# A nanobody interface on photoactive yellow protein

One aspartate on photoactive yellow protein, a bacterial blue-light sensor, met the starting nanobody in three ways: through two hydrogen bonds to the CDR1 backbone and a salt bridge to an arginine. All structures and all verdicts on binding here came from computation, not experiment.

Target sequence: MEMIKFGQDDIENAMADMGDAQIDDLAFGAIQLDETGTILAYNAAEGELTGRSPQDVIGKNFFKDIAPCTDTEEFGGRFREGVANGDLNAMFEYVFDYQMQPTKVKVHMKRAITGDSYWIFVKRV

Starting nanobody: QVQLVESGGGLVQPGRSLRLSCAASGYTVSRRIMAWYRQAPGKQRELVASITGDGSTKYADSVKGRFTISRDNGKNTVYLQMNSLKPEDTAVYYCNVLGNPYWGQGTQVTVSS

A model of the two together, with the target as the first chain:
């Protein structure tokens, strides 16, 4: 089974073929959002990084409820702009610090290949 | 490979009950927003009920108090208990995961005298 790498080209195609068990096996965080920031999926690696139970966050809003530290121009603004333009593909560093130890991460935002949903991939740096 | 299979539909008289089942594979029902939809002939598909990872539920106004969505994580299955059925509940009922644009065959519910 091929290992999926953070930031690889065509990651959205790889994700489209994966079930939830495979997404949990990724070595990095994976969050799926709808266009308003509602959490549609949240994998085990992200849960370990942030100290959150994946099932408890499903259906809550990422920017309002779960990670308000990301409601900034640098993170939330990029997400909203990419959604509005229909072309989300951004990679940048950020610090997550809401109800957790401040943690520097690399973030890759990518539009999912089907549907009106969007991936946020996260790895510790 | 992901798959959602609906079952439990049938022909029933008004005022009766049915329980629909949705067996999931590839999706973990506690890790997704699971939902029931329905589509009557000539109408758009509409959301009937949904359940989140923490068990929170939402219902369309037309079914509140009569329908209950629930899940069994051990069986990876979602249910729709439909009580006090009315002819206007006649439709094909579909189960899906929010964010998934693909639909199964559904299960037919017909409420008629």
């Amino acid at each position: 089974m091929e290992m999926i790498k953070f930031g690889q080209d065509d990651i959205e195609n790889a994700m489209a073929d994966m079930g939830d068990a495979q997404i949990d096996d990724l070595a990095f965080g994976a969050i799926q959002l709808d266009e308003t920031g509602t959490i549609l999926a949240y994998n085990a690696a992200e849960g370990e990084l942030t100290g959150r139970s994946p099932q408890d966050v499903i259906g809550k809003n990422f920017f309002k409820d779960i990670a308000p530290c990301t409601d900034t121009e640098e993170f939330g603004g990029r997400f909203r702009e990419g959604v509005a333009n229909g072309d989300l593909n951004a990679m940048f560093e950020y610090v997550f610090d809401y109800q957790m130890q401040p943690t520097k991460v690399k973030v890759h935002m990518k539009r999912a290949i089907t549907g009106d949903s969007y991936w946020i991939f996260v790895k510790r740096v | 490979q992901v798959q959602l299979v609906e079952s439990g539909g049938g022909l029933v008289q008004p005022g009766r009950s049915l329980r629909l089942s949705c067996a999931a594979s590839g999706y973990t029902v506690s890790r997704r927003i699971m939902a029931w939809y329905r589509q009557a002939p000539g109408k758009q598909r509409e959301l009937v009920a949904s359940i989140t990872g923490d068990g929170s539920t939402k219902y369309a106004d037309s079914v509140k108090g009569r329908f209950t969505i629930s899940r069994d994580n051990g069986k990876n299955t979602v249910y729709l208990q439909m009580n006090s059925l009315k002819p206007e509940d006649t439709a094909v009922y579909y189960c899906n995961v929010l964010g998934n644009p693909y639909w199964g065959q559904g299960t037919q519910v017909t409420v008629s005298s």

Residues are numbered sequentially along each chain, not by an antibody scheme. That aspartate was the target's Asp20, and its binder partners were Gly26, Thr28 and Arg32. Each trial made one swap in the reference, meaning the best design up to that point.

## CDR1 and CDR2 facing the target's Asp20, Asp24 and Gln55

The first trial, R31E, was expected to reduce affinity sharply. The binder's Arg31 had formed a salt bridge with the target's Asp24, hydrogen-bonded to the backbone of Tyr42 and packed against Pro54 and Gln55. With glutamate, no reliable complex could be modelled. A negative charge facing Asp24 probably turned attraction into repulsion.

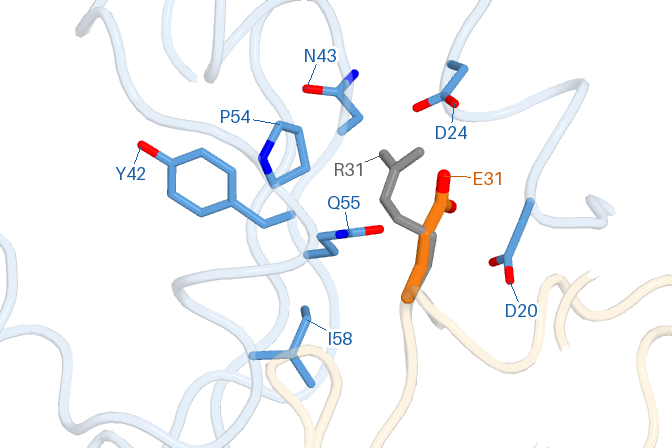
R31E laid onto the earlier pose, with the old side chain in gray, the new one in orange and target residues, including Asp24 and Tyr42, in blue. Each close-up shows one of several predicted models, with close polar atoms joined by dashes; only those that persist from model to model count as bonds in the text.

R31Y was also expected to be a much weaker binder, and its placement was likewise uncertain. Tyrosine is large but neutral, so it cannot replace the salt bridge to the target's Asp24. Losing arginine's charge and hydrogen-bond donors would account for both results at this position.

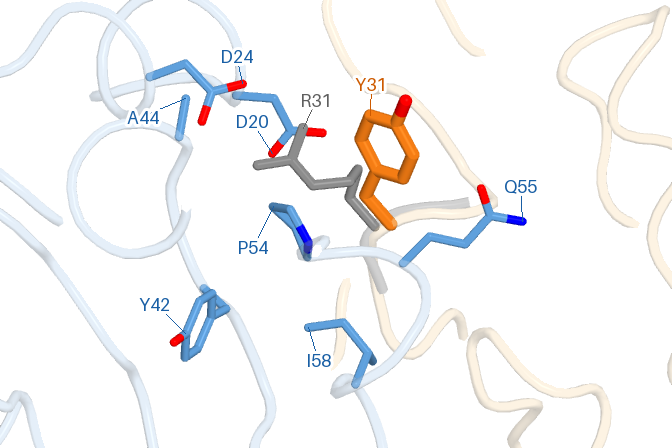
R31Y near target residues Asp24, Tyr42, Pro54 and Gln55.

In CDR2, G53Y was far inferior by the score. The binder's Gly53 had only grazed the target's Gln55 and Ile58, and the tyrosine variant yielded no trustworthy pose. A bulky ring may have been hard to accommodate where the loop approached the target.

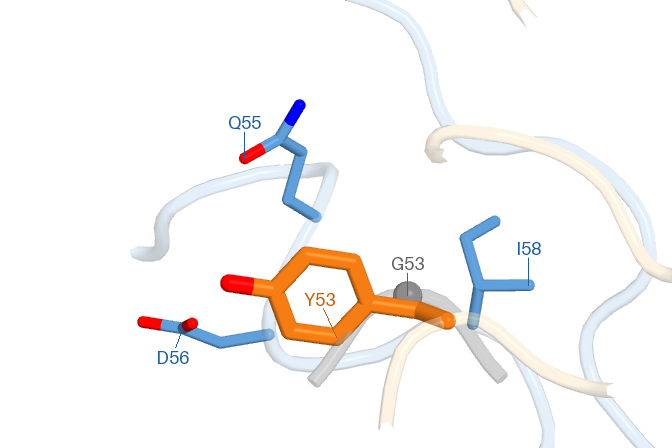
G53Y beside target residues Gln55, Asp56 and Ile58.

G26A was expected to enhance affinity and became the reference. Alanine kept the backbone-to-backbone hydrogen bond with the target's Asp20. Elsewhere, the binder's Ser30 packed against the target's Gln55 and its Gly53 gained a backbone hydrogen bond to the same residue, while a salt bridge from binder Asp54 to target Lys60 disappeared. Alanine allows fewer backbone conformations than glycine, so it may have steadied CDR1.

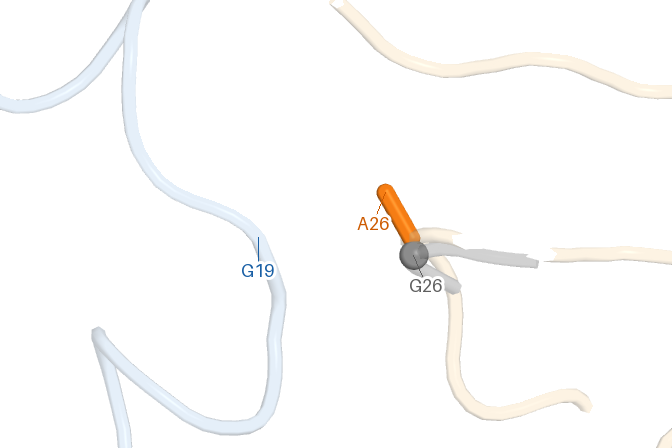
G26A next to the target's Gly19.

## Around the target's Leu40, Gln55 and Ile58

The CDR3 swap L98T was expected to weaken binding greatly. The binder's Leu98 had made only marginal contact with the target's Leu40, yet the threonine variant could not be placed with confidence. So small a contact did not explain so large a loss, though a short side chain branched near the backbone may have altered the loop.

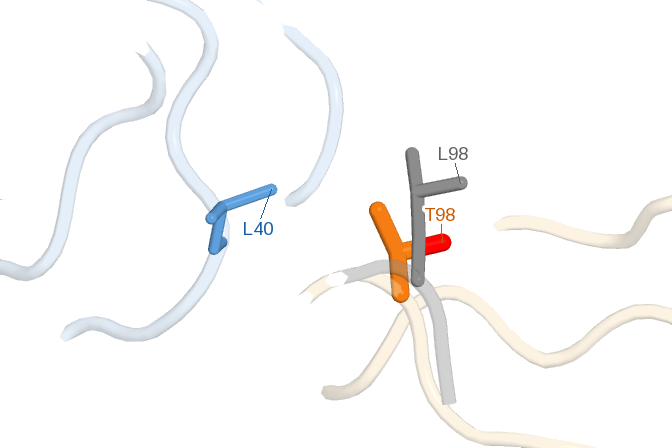
L98T laid onto the earlier pose, with the target's Leu40.

Tried again with Ala26 present, G53Y was inferior by the score, though less severely. Tyrosine packed on the target's Gln55, Asp56 and Ile58 but gave up the backbone hydrogen bond to Gln55. New contacts formed with the target's Met18, Leu40 and Gln32, while the binder's Ser30, Arg31 and Arg32 each lost one. The ring apparently found room at the expense of the CDR1 fit.

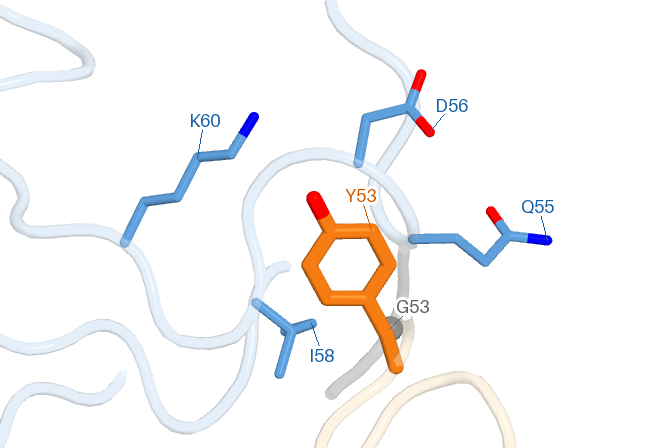
G53Y among target residues Gln55, Asp56, Ile58 and Lys60.

A repeat of R31Y on this reference was again expected to reduce affinity steeply. The binder's Arg31 had still been holding the target's Asp24 and the Tyr42 backbone, and without it no dependable pose emerged. Ala26 did not appear to compensate.

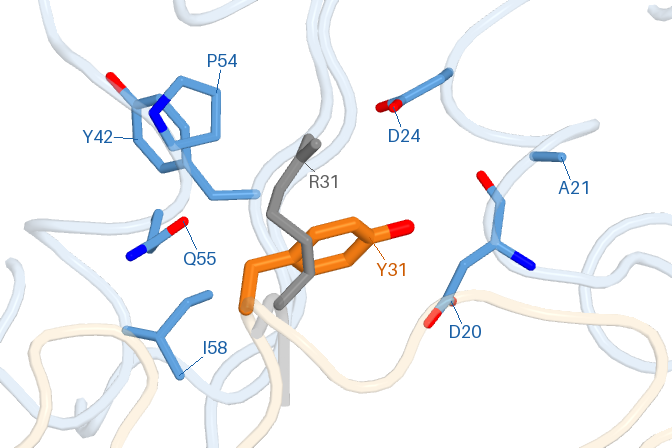
R31Y laid onto the earlier pose, near target residues Asp20, Asp24 and Tyr42.

T52V was expected to be a stronger binder and was carried forward with G26A. The binder's Thr52 had brushed the target's Ile58 and Gly59, whereas valine packed against Ile58. Replacing a hydroxyl with a methyl keeps the shape and plausibly suited this nonpolar neighbour.

CDR3 also gained contacts: Leu98 with the target's Leu40, Pro101 with its Ile113, and the Gly99 backbone with its Gln32. In exchange, the binder's Ser30, Arg32 and Ile33 lost their contacts with target Gln55, Gln32 and Gly59, respectively.

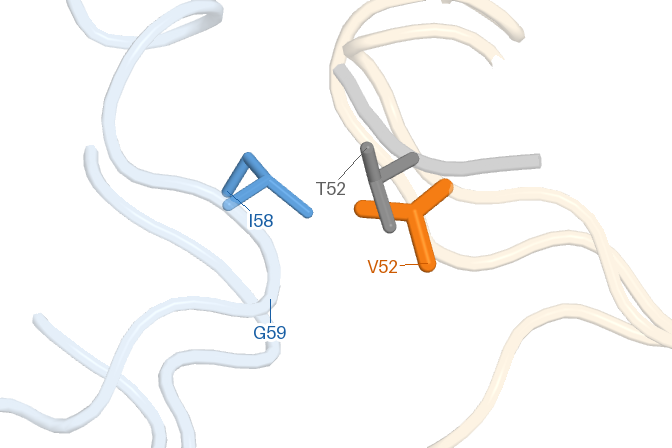
T52V beside the target's Ile58 and Gly59.

I33V left expected affinity essentially unchanged, and the reference kept isoleucine. The binder's Ile33 had lightly touched the target's Thr38, Ile39, Leu40, Ile58 and Gly59. Valine packed on Leu40, and the binder's Arg32 and Val52 added packing on target Ala41 and Gly59, with no net benefit.

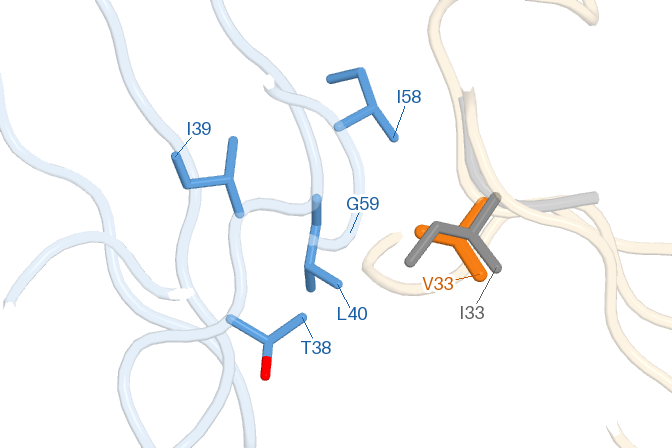
I33V with target residues Thr38, Ile39, Leu40, Ile58 and Gly59.

I33L was far inferior by the score. Leucine retained only a faint contact with the target's Ile58. The binder's Arg32 regained its hydrogen bond to target Gln32, but its Tyr102 no longer packed on target Ala16. Isoleucine and valine both branch at the beta carbon and leucine does not, which suggested that shape mattered here more than hydrophobicity alone.

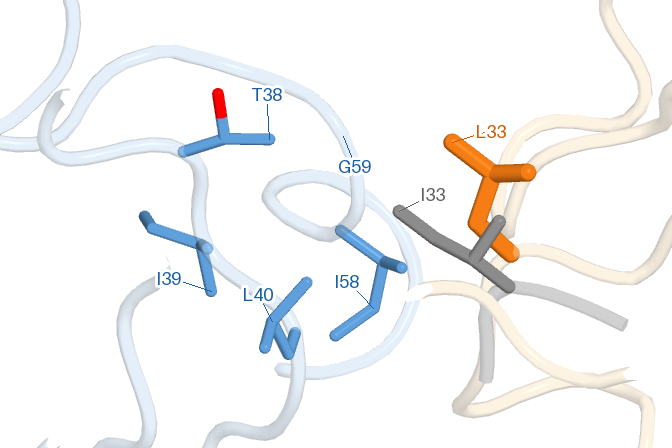
I33L with target residues Thr38, Ile39, Leu40, Ile58 and Gly59.

L98K was expected to enhance affinity, and it joined G26A and T52V in the reference. The binder's Leu98 had packed on the target's Leu40, while lysine only skimmed Leu40 and Gln32, so the contacts did not explain the gain. A positive charge might suit this acidic target, and lysine, like leucine but unlike threonine, is unbranched at the beta carbon.

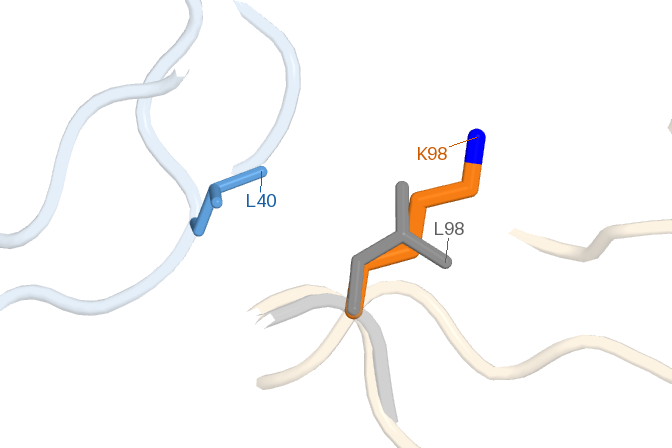
L98K near the target's Leu40.

## CDR1 along the target's Asp20

With T28I, the design was expected to be a weaker binder. Isoleucine kept the backbone hydrogen bond to the target's Asp20 and added packing there, but the pose shifted. The binder's Ser30 and Arg31 gained contacts with target Gln55 and Pro54, while its Tyr27, Val52 and Gly99 lost theirs with target Asp20, Ile58 and Gln32. A larger, nonpolar side chain may have sat poorly beside the aspartate.

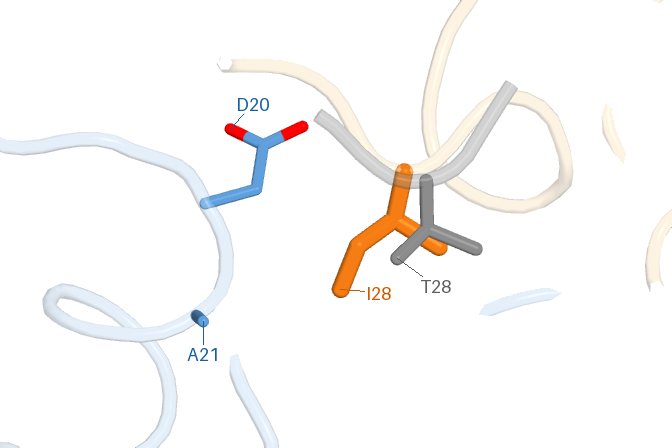
T28I beside the target's Asp20 and Ala21.

R32F was expected to cause a large drop in affinity. The binder's Arg32 had supplied the salt bridge to the target's Asp20, and the phenylalanine variant had no credible modelled pose. An uncharged ring cannot pair with a carboxylate in that way, which probably left the aspartate without its main partner.

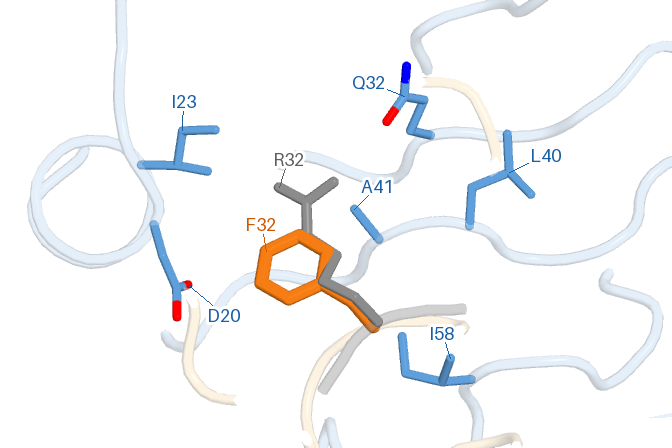
R32F among target residues Asp20, Ile23, Gln32, Leu40, Ala41 and Ile58.

Y27W was about level by the score and was not adopted. Tryptophan packed on the target's Asp20 as tyrosine had, although the binder's Val52 lost its packing on target Ile58. Either aromatic ring seemed able to fill this role.

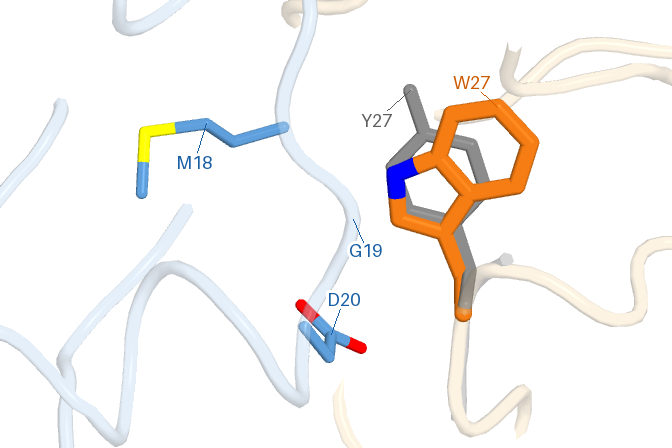
Y27W next to target residues Met18, Gly19 and Asp20.

## The CDR3 and CDR2 edges

P101I was expected to reduce affinity. Isoleucine packed on the target's Ile113 and Thr114 just as proline had, but the binder's Val52 came away from target Ile58. Proline's rigid ring may have helped hold CDR3 in a shape that suited the whole interface.

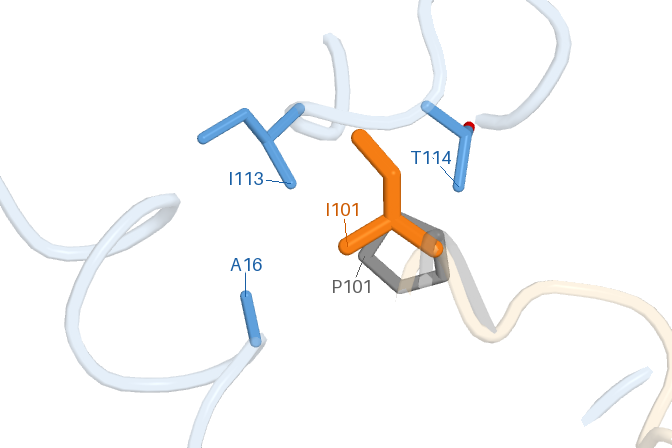
P101I with target residues Ala16, Ile113 and Thr114.

V52P proved inferior by the score. Valine's packing on the target's Ile58 dwindled to a light touch on Ile58 and Gly59, and the binder's Tyr27 lost its packing on target Asp20. Binder Lys98 gained a salt bridge to target Asp34 and packing on Leu40, and binder Arg31 packed on target Pro54, but these did not make up the difference. Of the three residues seen at position 52, only valine packed against Ile58, which may explain its advantage.

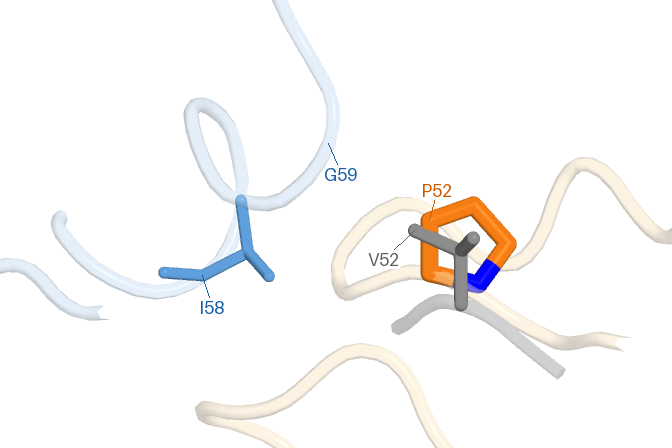
V52P beside the target's Ile58 and Gly59.

G99Y was expected to give a weaker binder. Glycine's backbone hydrogen bond to the target's Gln32 gave way to a hydrogen bond with Asp34 and packing on Asp34 and Leu40. The binder's Ser30, Arg31 and Arg32 each gained a contact, but its Tyr27, Val52 and Pro101 lost packing on target Asp20, Ile58 and Ile113. Fitting the ring seemed to disturb all three loops.

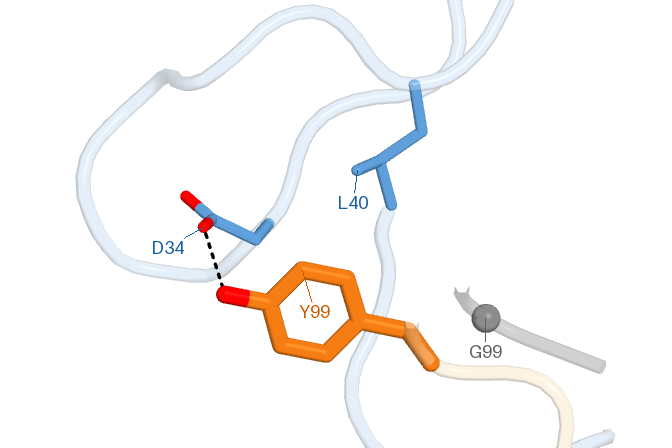
G99Y with the old binder laid onto the new pose, near the target's Asp34 and Leu40.

N100T was far inferior by the score. Asparagine and threonine at this binder position both made only slight contact with the target's Thr114, so the contacts offered no explanation. Asparagine tolerates turn conformations that threonine disfavors, and it may have been supporting the loop.

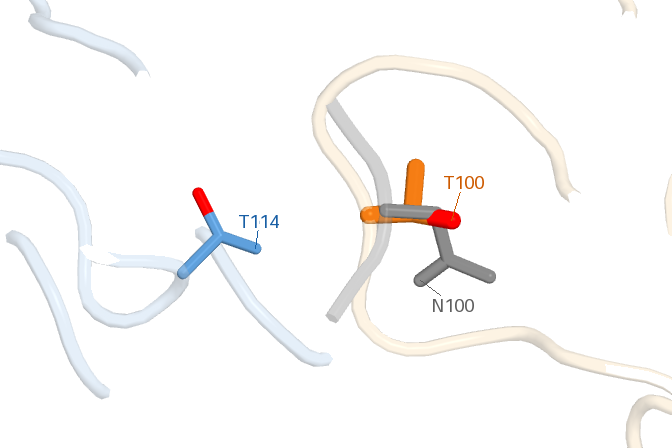
N100T near the target's Thr114.

## The assembled interface

The best design overall was G26A+T52V+L98K. It was expected to be a much stronger binder than the starting nanobody, and its interface was modelled with confidence.

Final nanobody: QVQLVESGGGLVQPGRSLRLSCAASAYTVSRRIMAWYRQAPGKQRELVASIVGDGSTKYADSVKGRFTISRDNGKNTVYLQMNSLKPEDTAVYYCNVKGNPYWGQGTQVTVSS

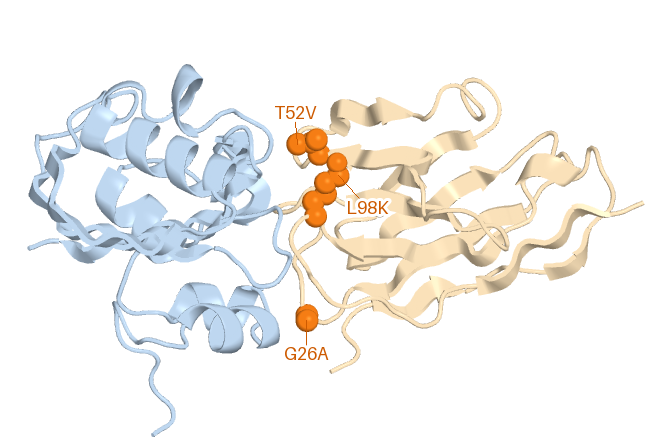
The whole final complex, with the target in pale blue, the binder in pale orange and side chains that differ from the start as orange spheres.

## What the predictions favored

The predictions favored two arginines in the binder's CDR1: Arg31 against the target's Asp24 and Tyr42 backbone, and Arg32 against its Asp20. Around that aspartate, they preferred the binder's Ala26 and Thr28, both hydrogen-bonding through the backbone, with an aromatic ring at position 27.

Near the target's Ile58 and Leu40, modest nonpolar side chains did best: valine at binder position 52 and isoleucine or valine at 33, with glycine kept at 53. In CDR3, the preferred run was Lys98, Gly99, Asn100 and Pro101, with the glycine backbone bonding to the target's Gln32 and the proline resting on its Ile113 and Thr114. The binder's Tyr102 contacted target Ala16 and Asp17 but was never varied.

The predictions argued against acidic or aromatic replacements for the arginines, tyrosine at binder positions 53 or 99, leucine at 33, proline at 52, isoleucine at 28 or 101, and threonine at 98 or 100. Extra local contacts brought no predicted benefit when they came at the cost of the fit across the three loops.